Student: What is the target, and where is the site?

Tutor: It is a YraN family protein from Actinomycetaceae, possibly just one domain. The site is an exposed strand edge near its C-terminus, with neighbouring helices and loops. All structures and effects here are computed predictions, not measurements.

Student: The target's sequence is: MTATDERIDWRGTLGRAGEDCASRVVQECGYEVLARNWRNGTRGEIDLIARSSTRMTTFIEVKTRIGDRFGSGLEAVTHVKFTRIAQAAAAWCAANRPEAPIRFDVVSIEVSPSQAACLSRALESGHGAQWLRRNADITWCQGIQL

The starting 94-residue minibinder is: MAEGWDLEIEFEGSNAYLIFIRRRDGIKIISEPPDVPERDRTPRRILKRFVRDVERINEAVREEAAEALRRIEEAEDIEEAKRVAVEFLRRFAQ

In silico complex, binder last:
């Protein structure tokens, strides 16, 4: 990775911090994380795959962003394209044959623009996930219809 | 784990759903209602959905939720069904 790539890759660093944060959130709610960034070839990727205590498997899209509109978790849900996630989930199900119903979720992590500088410093120090967990507006939307 | 939750009800047309807000950190959990026909958006069915949503968040109340669901279904009128649901939700939100 070049120095230019490091400067440009802050979105990737934010995305990874968001995924780490979401992973902690679902575990704190009693879910077991089964996989992260799961792929089957190049067609699709699932950010998190987790299983509830009732053995329901959920395929989770994590969206992390800095925005002006707080409390827009429902908007994030309505604009999510699940076609590629559904294809990847079908592949995972074929390989793992889950015992119980499956579900699709979104974890939306939103940061006020006024906190962007604080977030940037936390990302640079490697504490981005902890910062997001404590400061971001986190909404877990369970049971998205495809 | 004995988490403290605040509950808010959000209305969207003839539908309603719960927003679960964890007190210690403000994390919100919501269930989007399924895309159901309007005939399935009756007050009694919405109340049962609230009870099922609580059970999903806190499996420890599964038997109490099952009892509440049965009483809501068997209630003579909607006011009795509301009373059952409110009593159940208040216990959860304490």
């Amino acid at each position: 990775m070049t120095a230019t790539d490091e400067r440009i890759d802050w979105r990737g660093t934010l995305g990874r911090a968001g995924e780490d944060c979401a992973s902690r959130v679902v575990q704190e709610c009693g879910y077991e994380v089964l996989a992260r960034n799961w792929r089957n070839g190049t067609r699709g990727e699932i950010d998190l795959i987790a299983r509830s205590s009732t053995r329901m498997t959920t395929f989770i899209e994590v969206k992390t962003r800095i925005g002006d509109r707080f409390g827009s978790g429902l908007e994030a849900v309505t604009h999510v394209k699940f076609t590629r996630i559904a294809q990847a989930a079908a592949a995972w199900c074929a390989a793992n044959r889950p015992e119980a119903p499956i579900r699709f979720d979104v974890v939306s992590i939103e940061v006020s623009p006024s906190q962007a500088a604080c977030l940037s410093r936390a990302l640079e120090s490697g504490h981005g996930a902890q910062w997001l967990r404590r400061n971001a507006d986190i909404t877990w939307c369970q049971g998205i219809q495809l | 784990m004995a988490e403290g939750w605040d509950l808010e009800i959000e209305f969207e047309g003839s539908n309603a759903y719960l927003i679960f807000i964890r007190r210690r950190d403000g994390i919100k959990i919501i269930s989007e209602p399924p895309d159901v026909p309007e005939r399935d958006r009756t007050p009694r069915r919405i109340l049962k959905r609230f009870v099922r949503d609580v059970e999903r968040i806190n499996e420890a109340v599964r038997e109490e939720a099952a009892e509440a669901l049965r009483r809501i279904e068997e209630a003579e009128d909607i006011e009795e069904a509301k009373r059952v649901a409110v009593e159940f939700l208040r216990r959860f939100a304490q």

What happens to affinity when the binder takes isoleucine 29 to arginine and proline 34 to serine?

Tutor: Predicted affinity falls, and the mutant has no reliable placement. Ile29, on the binder's pairing strand, packs against target Trp140 and Gln142, while Pro34 only grazes target Gln145. Arginine may suit that aromatic neighbour less well, but either mutation could be responsible.

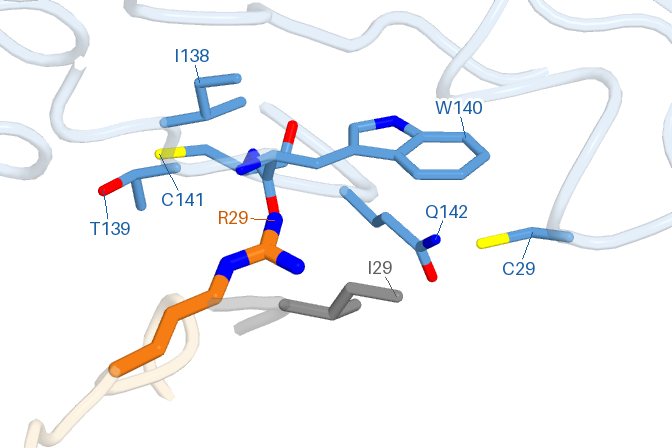
Isoleucine 29 to arginine, overlaid on the earlier pose near target Trp140 and Gln142, with the old side chain gray, the new orange and target residues blue. Only one of the repeated predictions is pictured each time, with dashes for its possible hydrogen bonds; the text follows the consensus of the predictions, so the two can differ.

Student: Your verdict on arginine 22 to tyrosine: tighter, looser or the same?

Tutor: Looser, by prediction, with the docking uncertain. Arg22, on the binder's second strand, forms a salt bridge with target Glu28, which neutral tyrosine cannot replace.

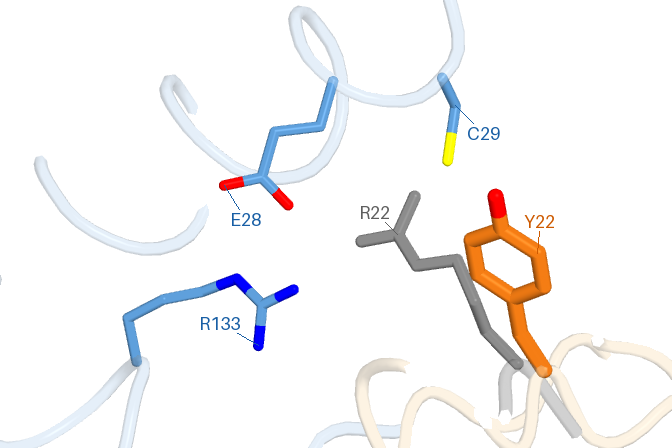
Arginine 22 to tyrosine, near target Glu28 and Arg133.

Student: What do arginine 22 to threonine and isoleucine 30 to leucine do to the interaction?

Tutor: They are expected to loosen it, leaving no trustworthy pose. Threonine cannot make that salt bridge either, and leucine may disturb Ile30's packing on target Leu74, Thr139 and Cys141.

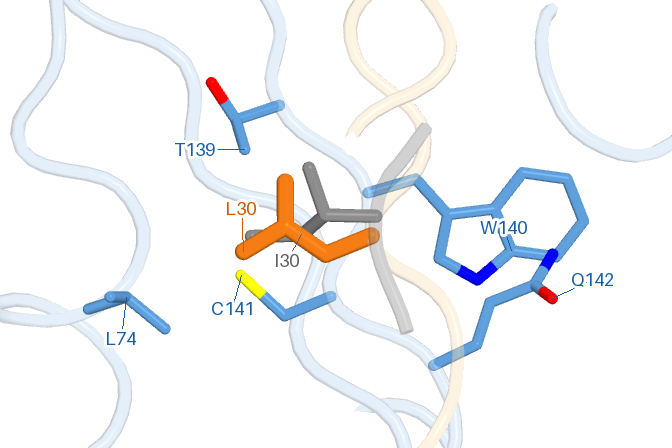
Isoleucine 30 to leucine, near target Leu74, Thr139 and Cys141.

Student: Do aspartate 25 to tyrosine and glutamate 59 to glutamine cost us binding?

Tutor: Yes, predicted binding drops and placement is doubtful. In the binder's loops, Asp25 pairs with target Arg133, and Glu59 hydrogen-bonds to target Ser53. Removing either charge might matter.

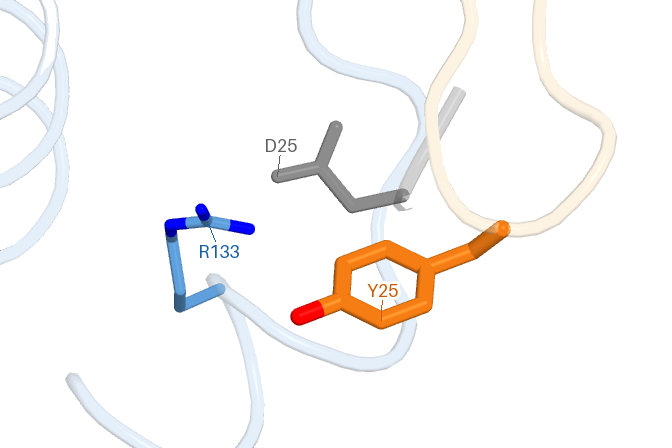
Aspartate 25 to tyrosine, overlaid on the earlier pose beside target Arg133.

Student: How does affinity respond to arginine 62 to leucine?

Tutor: Computed affinity falls, without a dependable pose, so the starting design remains the incumbent. Its helical Arg62 only brushes target Thr54, too little to explain this.

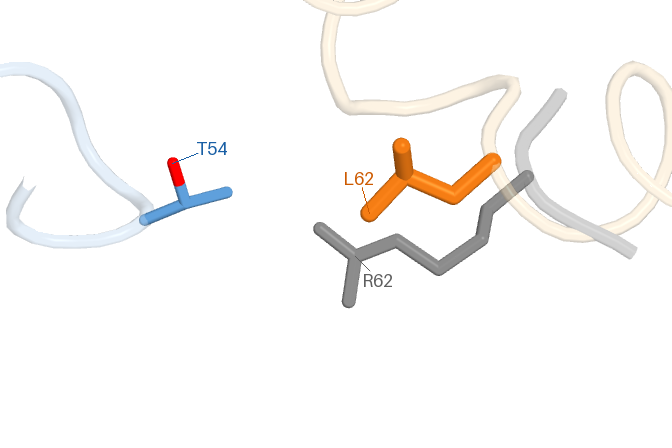
Arginine 62 to leucine, near target Thr54.

Student: Tighter, looser or the same with proline 33 to valine?

Tutor: Much tighter, as modelled, making this the incumbent. Neither residue steadily touches the target, but the binder shifts. Its Ile57 now packs on target Pro101 and its Asn58 hydrogen-bonds to target Thr54, while contacts with target Ile138 and Ser53 go. Valine restores a backbone NH and favors strands, so it may steady the pairing strand's end.

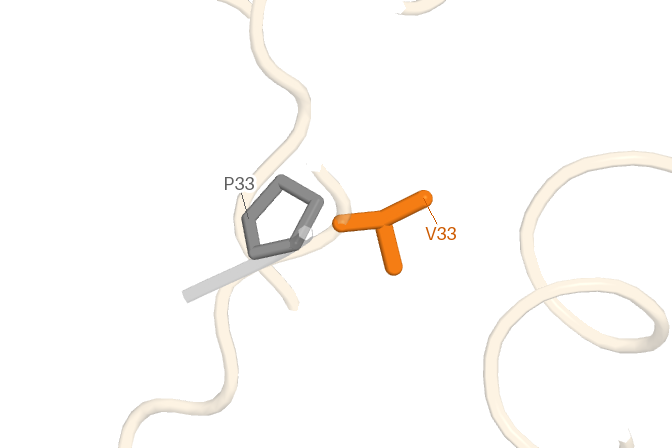
Proline 33 to valine, with no target residue close enough to draw.

Student: Say what tyrosine 17 to arginine and asparagine 58 to tryptophan do.

Tutor: They greatly loosen the predicted interaction. Binder Arg17 still lies against target Leu74, but brings charge to a greasy contact. Binder Trp58 trades the hydrogen bond for packing on target Thr54, Ala100 and Pro101, and the pose moves. Either could do the damage.

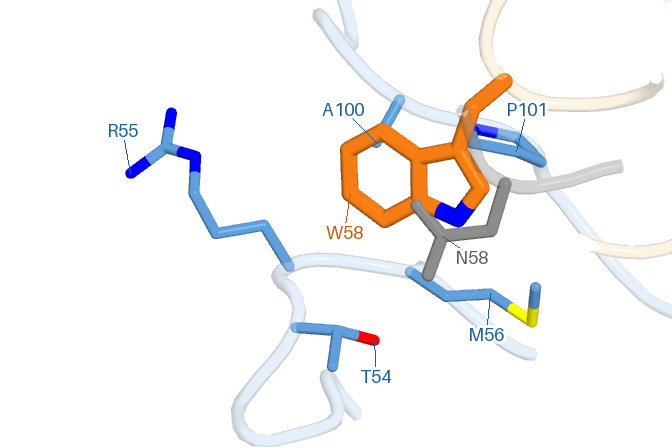
Asparagine 58 to tryptophan, near target Thr54, Ala100 and Pro101.

Student: Is there a cost to glutamate 12 to isoleucine with arginine 91 to methionine?

Tutor: No, modelled binding holds, and the incumbent stays. Binder Ile12 packs on target Leu74 as glutamate does, and Met91, like arginine, just skims target Ser53. New contacts with target Val77 and Ser72 bring no evident gain.

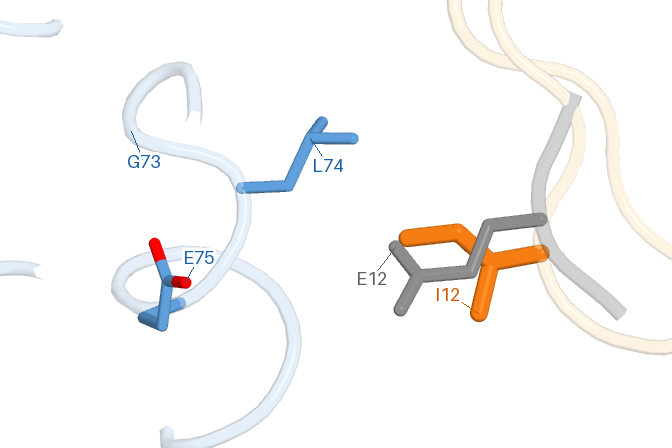
Glutamate 12 to isoleucine, beside target Leu74.

Student: What happens to affinity with glutamate 10 to aspartate and alanine 93 to arginine?

Tutor: It is predicted to fall. Binder residue 10 hardly reaches target Leu74 either way. In the binder's last helix, residue 93 swaps light contacts around target Tyr31 for a backbone hydrogen bond to target Ser53. The contacts offer no clear cause.

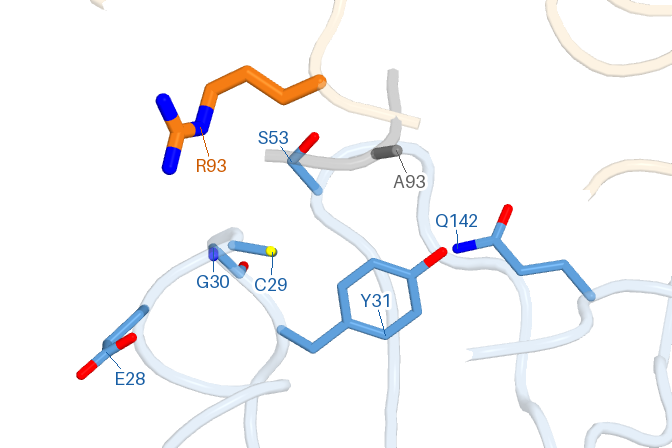
Alanine 93 to arginine, near target Tyr31 and Ser53.

Student: Your verdict on aspartate 25 to tyrosine with phenylalanine 92 to tyrosine?

Tutor: Looser, in the prediction. The salt bridge to target Arg133 gives way to a backbone hydrogen bond, and binder residue 92 eases off target Thr54. Both mutants carrying Tyr25 fare worse, suggesting the acid matters, though neither isolates it.

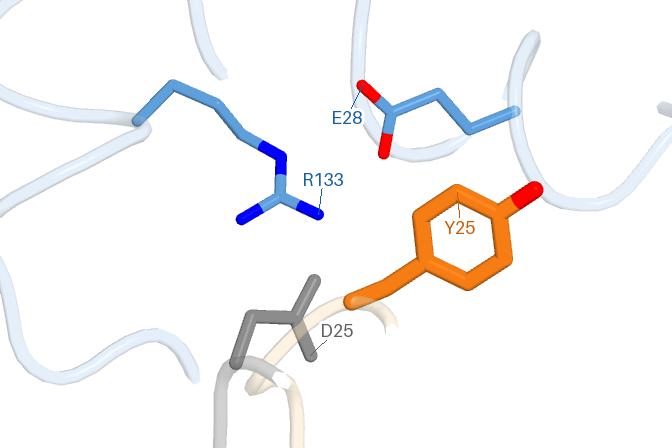
Aspartate 25 to tyrosine, near target Glu28 and Arg133.

Student: What do serine 31 to arginine and aspartate 35 to asparagine do to the interaction?

Tutor: They tighten it in the model, and both carry forward. Binder Ser31 scarcely meets target Gln142, whereas the longer arginine packs against it and hydrogen-bonds to it, despite target Arg103's positive charge nearby. Binder residue 35 has no steady contact in either form, but could contribute indirectly.

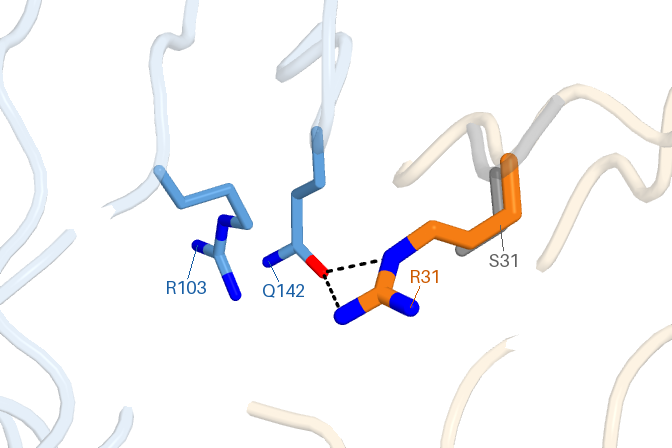
Serine 31 to arginine, beside target Arg103 and Gln142.

Student: Do arginine 91 to phenylalanine and glutamine 94 to leucine cost anything?

Tutor: No cost is predicted, nor any gain, so the incumbent stands. Binder residue 91 loses only faint contacts. Terminal Leu94 keeps glutamine's packing on target Cys29, but drops contact with target Tyr31 and a backbone hydrogen bond to target Ser52, both apparently dispensable.

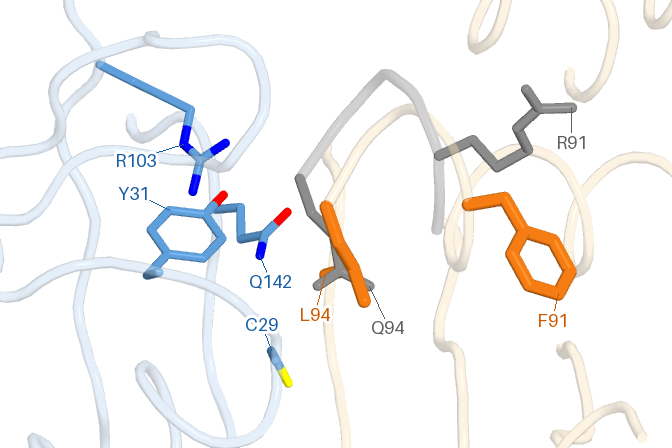
Glutamine 94 to leucine and arginine 91 to phenylalanine, with target Cys29, Tyr31, Arg103 and Gln142.

Student: How does affinity respond to lysine 28 to arginine and phenylalanine 92 to arginine?

Tutor: Expected affinity holds steady, and neither is kept. Binder Arg28 retains the backbone pairing with target Ile138 and Trp140 and adds a hydrogen bond to target Thr139. Binder Arg92 gains a backbone bond to target Ser53. Perhaps these bonds merely replace ones to water.

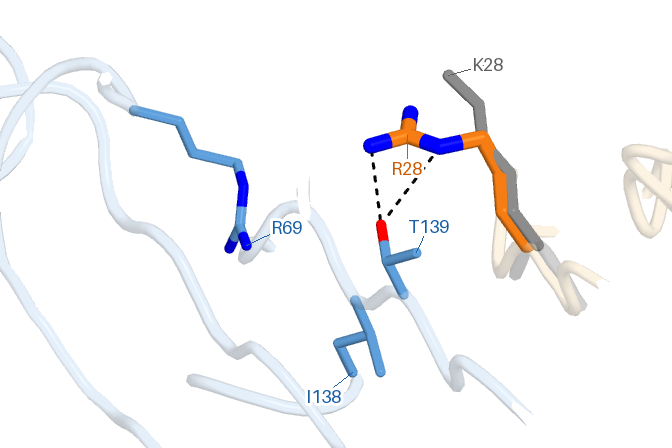
Lysine 28 to arginine, near target Ile138 and Thr139.

Student: Your verdict on glutamate 12 to aspartate, glutamate 32 to aspartate and alanine 93 to lysine?

Tutor: Looser, as computed. Binder Asp12 loses a faint touch on target Leu74, while Asp32 and Lys93 remain marginal, though binder Phe92 gains contacts with target Ser53 and Thr54. Aspartate suits strands poorly, which might explain more than the contacts do.

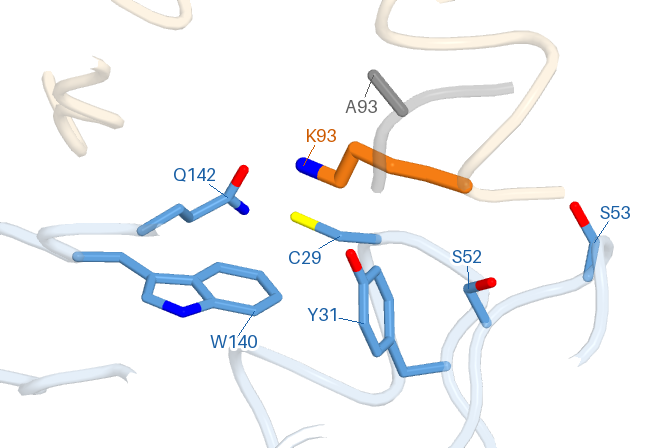
Alanine 93 to lysine, with the old binder overlaid on the new pose near target Tyr31, Ser52 and Ser53.

Student: Say what isoleucine 27 to leucine, isoleucine 30 to valine and glutamine 94 to leucine do.

Tutor: They tighten the predicted interaction, giving a new incumbent. Binder Leu27 packs on target Val25 and Ile138 like its predecessor. Smaller Val30 releases target Gly73 and Thr139 but keeps target Cys141 and the backbone bonds to target Trp140 and Gln142. Leu94 again retains only target Cys29. Its earlier mutant is neutral, so the strand mutations may be improving the fit, though neither is isolated.

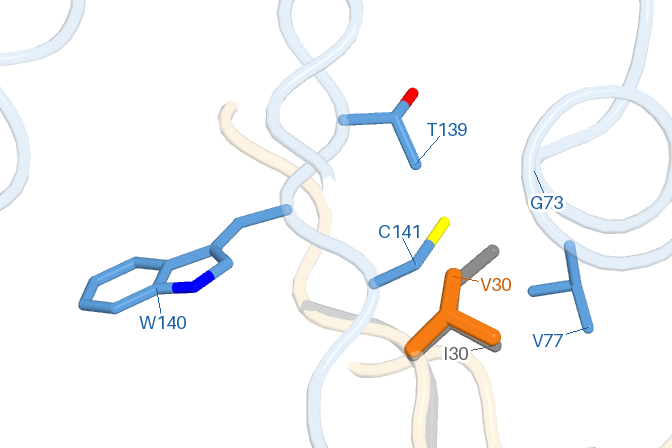
Isoleucine 30 to valine, near target Gly73, Thr139 and Cys141.

Student: Does arginine 31 to leucine cost us binding?

Tutor: Yes, the predicted loss is large. Leucine still packs on target Gln142 but cannot hydrogen-bond to it, and binder Leu94 leaves target Cys29. Arginine's polar tip seems worth more than any repulsion from target Arg103.

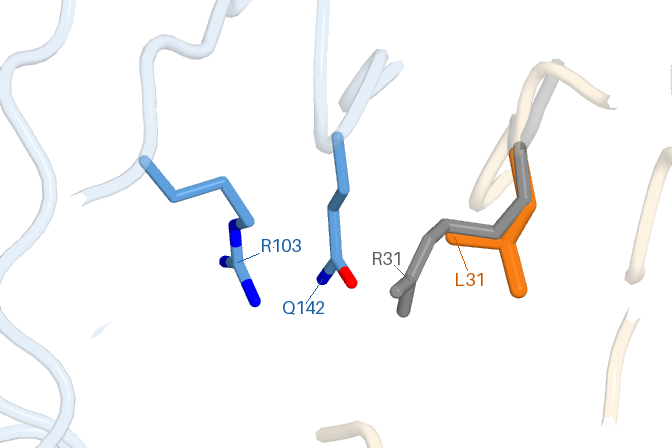
Arginine 31 to leucine, beside target Arg103 and Gln142.

Student: What happens to affinity with glutamate 32 to tyrosine and phenylalanine 92 to isoleucine?

Tutor: Modelled affinity holds steady, and the incumbent stays. Before and after, binder residue 32 only grazes target Gln142, and residue 92 target Thr54, so little seems at stake.

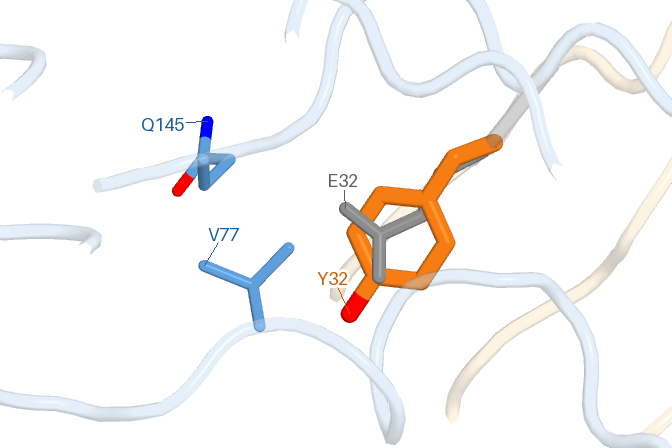
Glutamate 32 to tyrosine, near target Val77 and Gln145.

Student: Which design is best overall?

Tutor: The incumbent, carrying Leu27, Val30, Arg31, Val33, Asn35 and Leu94. It has a confidently modelled interface and is predicted to bind far better than the start: MAEGWDLEIEFEGSNAYLIFIRRRDGLKIVREVPNVPERDRTPRRILKRFVRDVERINEAVREEAAEALRRIEEAEDIEEAKRVAVEFLRRFAL

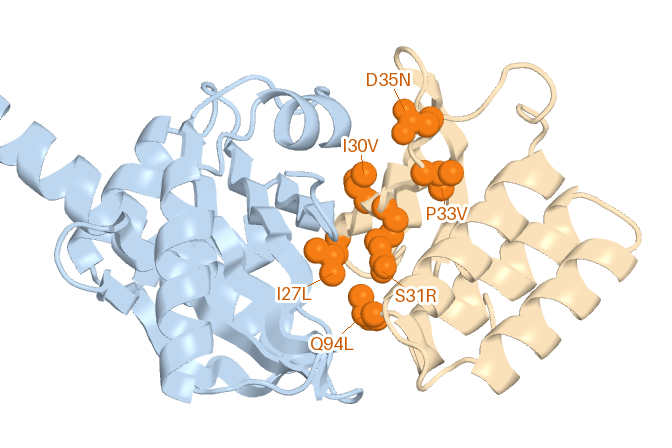
The final complex, with the target pale blue, the binder pale orange and side chains differing from the start as orange spheres.

Student: So what does this target want from a binder?

Tutor: The predictions favor a strand whose residues 28 and 30 pair through the backbone with target Ile138, Trp140 and Gln142. Along that strand they favor aliphatic side chains at 27, 29 and 30, arginine at 31 reaching target Gln142, and valine over proline at 33.

Around it, the favored binder has Asp25 facing target Arg133, Tyr17 on target Leu74 and Val77, Ile57 on target Pro101, and Asn58 bonded to target Thr54, though these positions are never varied alone. Arg22 and Arg62 look worth keeping on evidence from the starting design, although the salt bridge to target Glu28 is absent from the final pose.

The clearest thing to avoid is leucine at binder position 31. More tentatively, avoid added charge at 17 or 29, bulk at 58, long basic residues at 93, and trading strand glutamates for aspartates. Extra contacts at the rim do not reliably improve predicted binding.